# Tuning a minibinder against serine O-acetyltransferase

How do you cover a surface that mixes exposed backbone, hydrophobic side chains and charges? That is the problem at this site on a Flavobacteriales serine O-acetyltransferase, where a binder has to fit strands, loops and a helical stretch together. All structures and effects here come from computation, not from experiment.

Target sequence: MLFLSKLLYYLLKRPSLKKIQAFGKSPRIGDFCNFTFHHTAKVTIGEKLELRNHCSIRVEKDATLSIGNNVFMNNGCSVNCLEKIEIGENTLFGEGVKLYDHNHEYSSEKVERQKFKKAPIKIGKNCWLGSNVVVLKGVTIGDNSIVGANVTVYKDIPAHSVVVNKSESVIKSVFEFRRI

Starting minibinder: MEIISLDEFVRQFMRVFKEEGISAEEAKRKAEEVAKEDKPMGQALLFLADLYDDGKTEEEQIKALRELMENFEELR

This is the structural model for those sequences.
Amino acid sequence: MLFLSKLLYYLLKRPSLKKIQAFGKSPRIGDFCNFTFHHTAKVTIGEKLELRNHCSIRVEKDATLSIGNNVFMNNGCSVNCLEKIEIGENTLFGEGVKLYDHNHEYSSEKVERQKFKKAPIKIGKNCWLGSNVVVLKGVTIGDNSIVGANVTVYKDIPAHSVVVNKSESVIKSVFEFRRI
Amino acid sequence: MEIISLDEFVRQFMRVFKEEGISAEEAKRKAEEVAKEDKPMGQALLFLADLYDDGKTEEEQIKALRELMENFEELR
């Protein structure tokens, strides 16, 4: 077996070399995180990225991912980038937040398994996304916004907004959930 | 999905306390319960409850919450 060849293989063909260059200083990555960057993808990640456990970041062919400084993702977050996703600095994700800048194309007869409709996602600076938030393709979330837990974001959110699922007063909704 | 401004969020917060007669202590307790399942929302409510306990006006609370959003690292 090839001691020198094996070492040379690890030094020259390490897929992690390109992944390492994508990250800024001082990342903190939890256990069981998965990074899948296509070799034609453009990935730029700022300083102090923090991922808890079981996070997944996928950036497909010719797609672009930009993450600002001091972004935090709690356990089980998933970034699924087929075109373009931007995440502003200091933005915080609760557990299980998912971003999809795409969905499968549909015809009247079937789901198209290998074709996608794509539209970019932009999440601003200083946003707080609650647990299990899902952000769909084409959405912009403006700076300094709070998205409550379990919200599916399917349209743009202006800067300085608070978003919840319920149709009643935001505060009443939150407190009534907790009356017991 | 319902979207309101941060300013309106604070205004609704202040109205609920005036109309419901909730003490600042009870508001903090409820905010901590919210934080167990929705930490960002619960932390925002806890922050507002502290300001209310301190006698801050609605306008002061709006300004303070906007500033918190820009600088808060302890939400993690």

Each candidate mutates the baseline, meaning the best binder so far, and is compared with it.

## 1. F17I

F17I, in helix 1, is predicted to strengthen binding. The phenylalanine rests against target F175, which isoleucine only grazes. Elsewhere, binder K39 and Q43 reach target W128, while binder L6 and L68 lose some packing. The benefit may therefore come from how the whole binder settles. F17I joins the baseline.

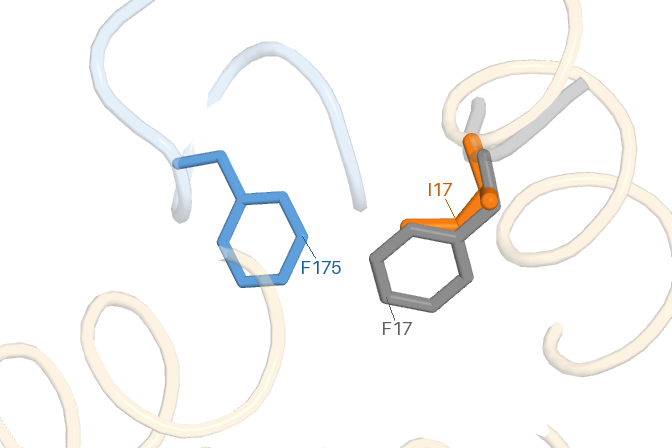
F17I beside target F175, with the old side chain gray, the new one orange and target residues blue. Only one of the repeated predictions is pictured each time, with dashes for its possible hydrogen bonds; only those that persist from model to model count as bonds in the text.

## 2. K30L

K30L, in helix 2, underperforms in silico. Lysine lies against target F175 and F177; leucine keeps F175 but trades F177 for R178. Binder V16 and E20 also lose target F177, and binder E19 loses its salt bridge to target K172. New salt bridges to target R178 and R179 apparently fail to compensate.

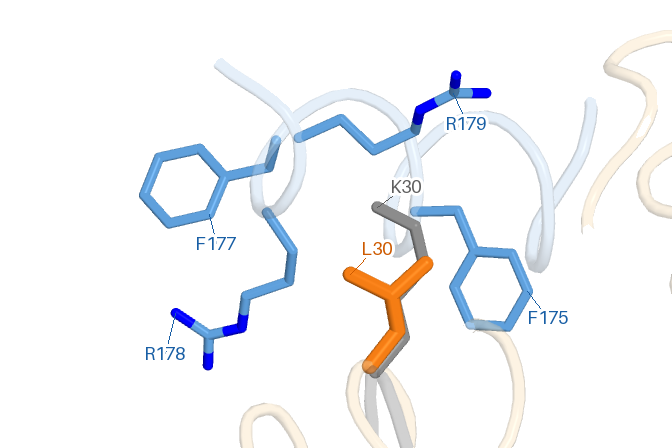
K30L with target F175, F177, R178 and R179.

## 3. K30Y

With K30Y, predicted binding is essentially unchanged, so lysine stays. Tyrosine also gives up target F177, but contacts V174, F175 and R178 and hydrogen bonds to the R178 backbone. A long side chain with a polar tip, which leucine lacks, may suit this spot.

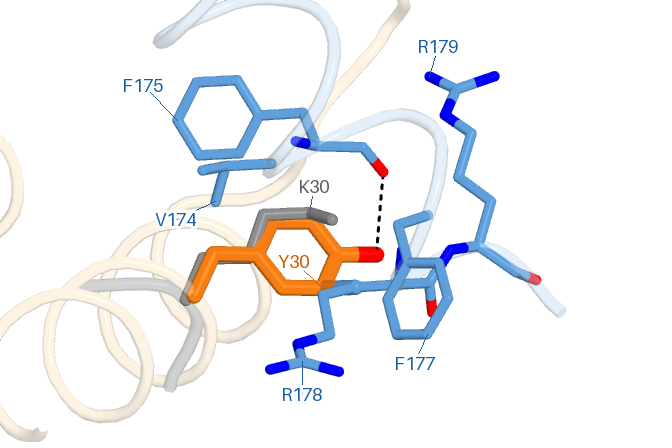
K30Y with target V174, F175, F177 and R178.

## 4. E20K

The charge reversal E20K, in helix 1, performs about the same in silico and is not kept. Glutamate touches target F177, whereas lysine finds no lasting partner. That contact seems to contribute little.

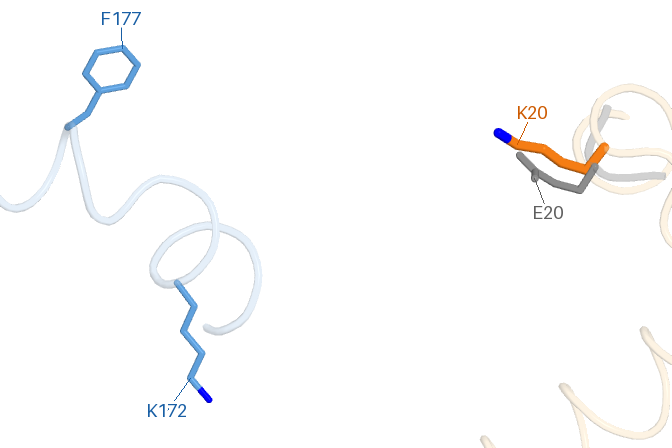
E20K near target K172 and F177.

## 5. K39G

The modelled interaction gets weaker with K39G, in helix 3. Lysine lies against target W128, and glycine has no side chain to do so. Binder Q43 also leaves that ring, although binder L68 and M69 reach it. Both lost packing and glycine's poor helix propensity could contribute.

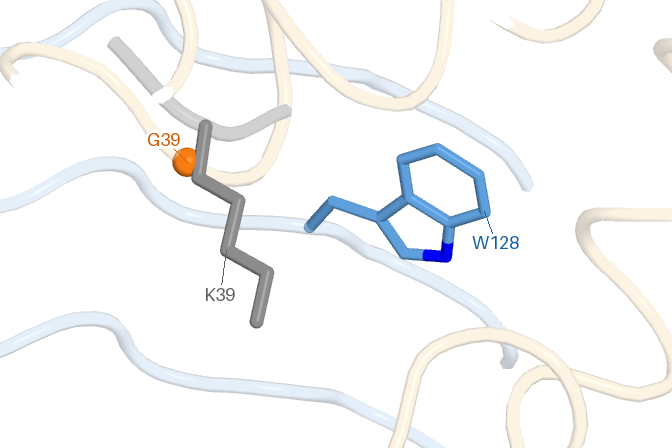
K39G beside target W128.

## 6. I4H

Predicted binding is far weaker with I4H, in the binder's strand. Isoleucine pairs backbone to backbone with target V162 while its side chain meets target V170. The histidine variant has no reliable modelled placement, so its contacts cannot be read. Plausibly, a polar ring is a poor substitute for a hydrophobic, β-branched residue that favors strands.

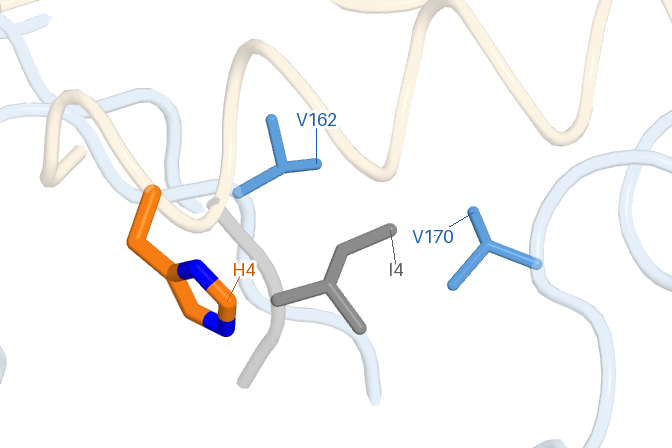
I4H laid onto the earlier design's pose, with target V162 and V170.

## 7. F9L

F9L, in helix 1, is predicted to weaken binding. The phenyl ring spans target V162, V170 and I171, while leucine misses V170. Binder M41 picks up that contact, but binder R76 loses its salt bridge to target E50. Leucine probably underfills this hydrophobic patch.

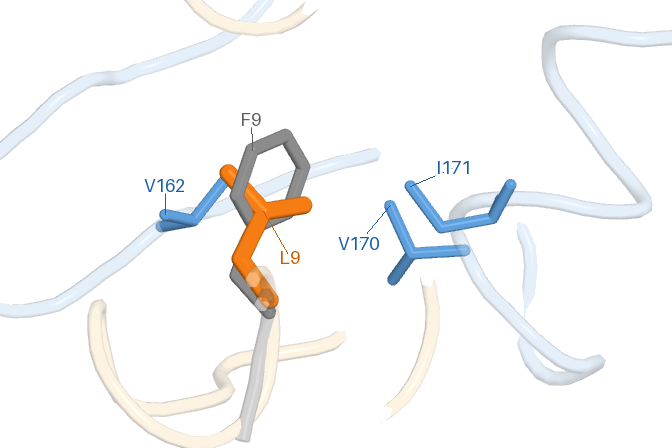
F9L with target V162, V170 and I171.

## 8. D38W

D38W, in the loop before helix 3, underperforms badly in silico. Aspartate tucks against target G148 and A149 and hydrogen bonds to the A149 backbone. With tryptophan, no dependable arrangement of the complex emerges. The indole is probably too bulky here and unable to reproduce that bond.

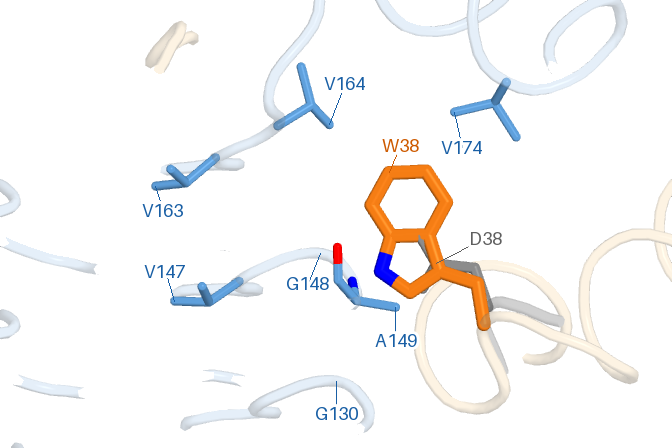
D38W among target residues including G148, A149 and V164.

## 9. V16Y

Predicted binding is weaker with V16Y, in helix 1. Valine nestles among target I171, K172 and F177; tyrosine keeps only K172 and adds E176. Binder E20 ends up near the like charge of target E176, and the salt bridge from binder E19 to target K172 disappears. The larger ring seems to disturb the local fit.

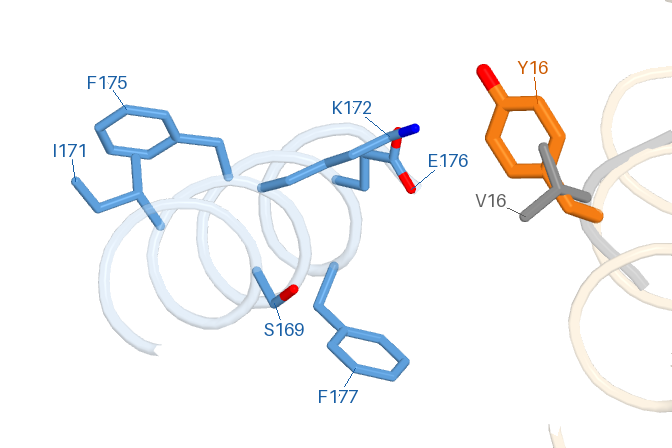
V16Y with target I171, K172, E176 and F177.

## 10. F72V

F72V, in the binder's helix 4, outperforms the baseline in silico and is carried forward. Valine touches the same target residues as phenylalanine (L92, N126 and W128), so local contacts do not explain the gain. Binder L6 regains target I146, which may mean the smaller side chain lets the binder seat better.

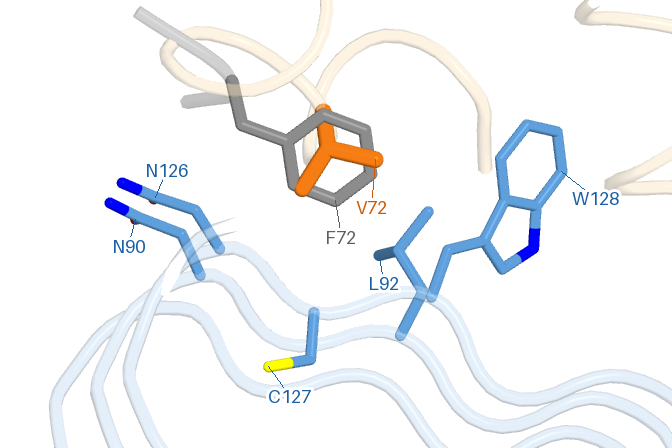
F72V with target L92, N126 and W128.

## 11. M41I/E73S

The modelled interaction gets stronger with M41I/E73S, and both mutations enter the baseline. In helix 3, methionine contacts target V162, V164 and V174, while isoleucine sits against G148 and V164. In helix 4, serine keeps glutamate's contact with target N90 and adds a hydrogen bond to target N70, to which binder R76 also gains a bond. Compact packing or the added polar contacts could be responsible, but neither mutation is tested alone.

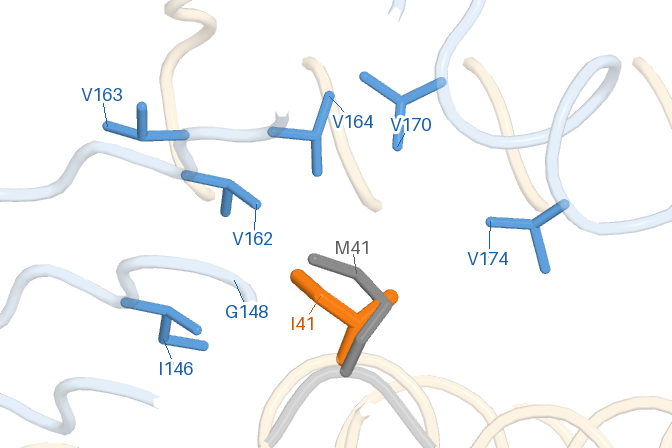
M41I with target G148, V162, V164 and V174.

## 12. P40N

P40N, in helix 3, leaves predicted binding about level, and proline stays. Proline rests on target W128 and G130. Asparagine still touches W128 and hydrogen bonds to the backbone of target W128 and V147. Those gains may be offset as binder K39 leaves target W128 and binder S73 and R76 lose hydrogen bonds to target N70.

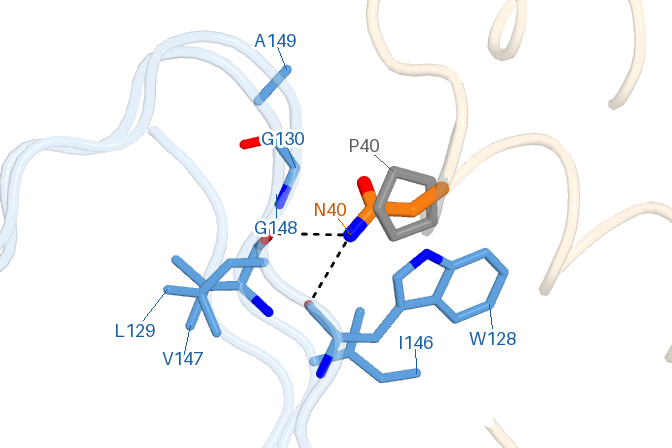
P40N with target W128, G130 and V147.

## 13. L6D

L6D, in helix 1, is predicted to weaken binding sharply. Leucine covers target I146 and H160, and its backbone hydrogen bonds to that of H160. The aspartate variant cannot be placed with confidence. A likely reason is the cost of stripping water from a carboxylate to press it against a largely nonpolar surface.

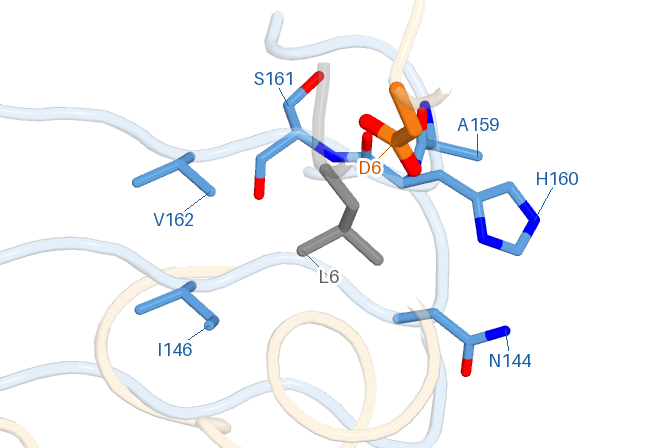
L6D laid onto the earlier design's pose, with target I146, H160 and V162.

## 14. L75F

The modelled interaction holds steady with L75F, in helix 4, so the baseline keeps leucine. Either side chain lies against target W128, and the aromatic ring brings no evident advantage.

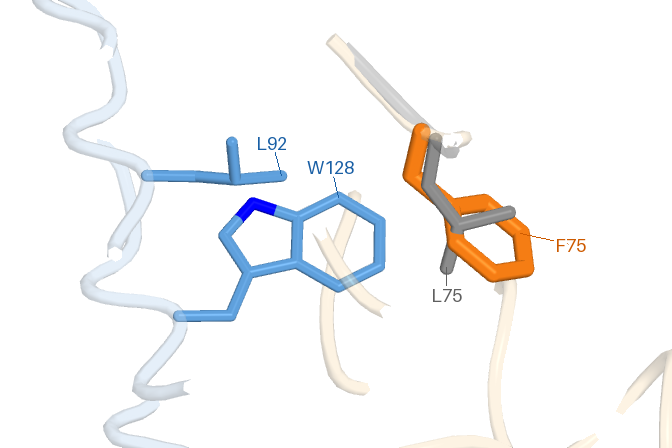
L75F with target L92 and W128.

## 15. D38M

With D38M, predicted binding is much weaker. Methionine only brushes target A149, giving up aspartate's backbone hydrogen bond there and its contact with target G148. Binder S73 and R76 also lose hydrogen bonds to target N70. Since flexible methionine and rigid tryptophan both fare poorly, this loop position probably needs a short, polar side chain.

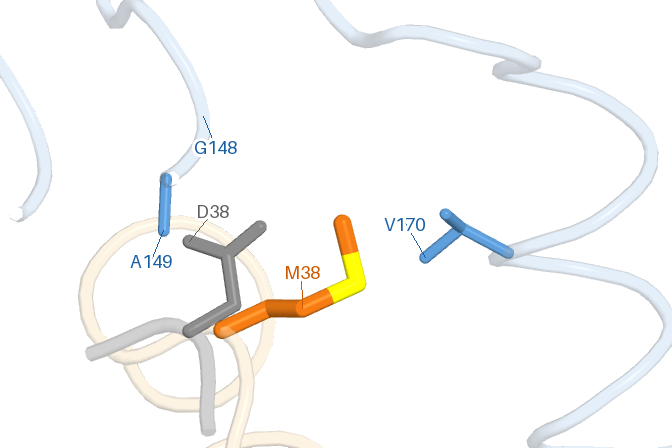
D38M with target G148, A149 and V170.

## 16. P40F

P40F underperforms the baseline in silico. Phenylalanine keeps proline's contacts with target W128 and G130 and adds L92 and L129. However, binder K39 and Q43 lose target W128 as binder L68 and M69 gain it, and binder S73 loses its bond to target N70. The ring may displace its neighbors without the compensating hydrogen bonds that asparagine offers.

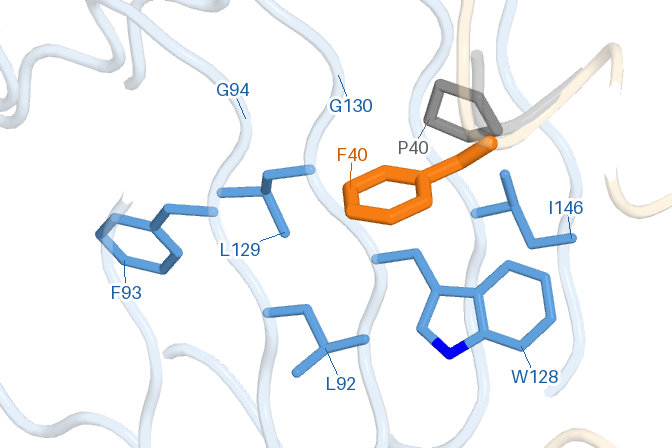
P40F with target L92, W128, L129 and G130.

## The best design and what the target wants

The best candidate carries F17I/M41I/F72V/E73S. Its predicted binding is far stronger than the starting design's, and its interface is modelled with confidence.

Final sequence: MEIISLDEFVRQFMRVIKEEGISAEEAKRKAEEVAKEDKPIGQALLFLADLYDDGKTEEEQIKALRELMENVSELR

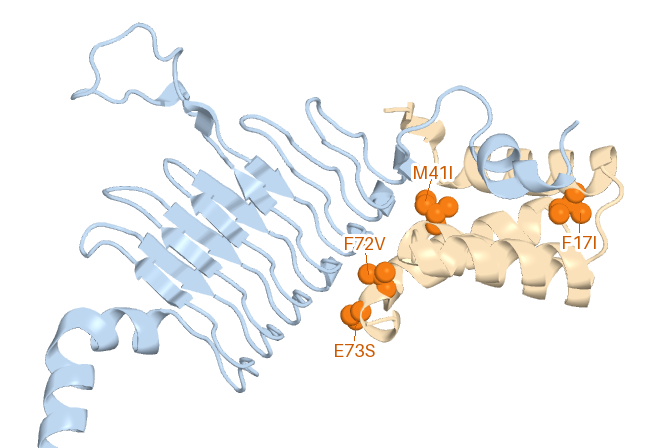
The final complex, with the target pale blue, the binder pale orange and side chains that differ from the start as orange spheres.

The predictions favor a binder strand paired with the backbone of target V162 and V164, supported by hydrophobic side chains: β-branched at binder position 4, aliphatic at 6 and aromatic at 9. They also favor a short hydrogen bond acceptor, binder D38, facing the backbone of target A149.

Around target W128, the preferred binder has lysine at 39, proline or asparagine at 40, valine at 72, and leucine or phenylalanine at 75. Toward the target's helical stretch, it has valine at 16, isoleucine at 17, and lysine or tyrosine at 30. Binder I41 and S73 are supported only as a pair.

Above all, the predictions argue against polar replacements at binder positions 4 and 6 and large hydrophobic ones at 38. They also disfavor aromatic bulk at 16 and 40, leucine at 9 and 30, and glycine at 39.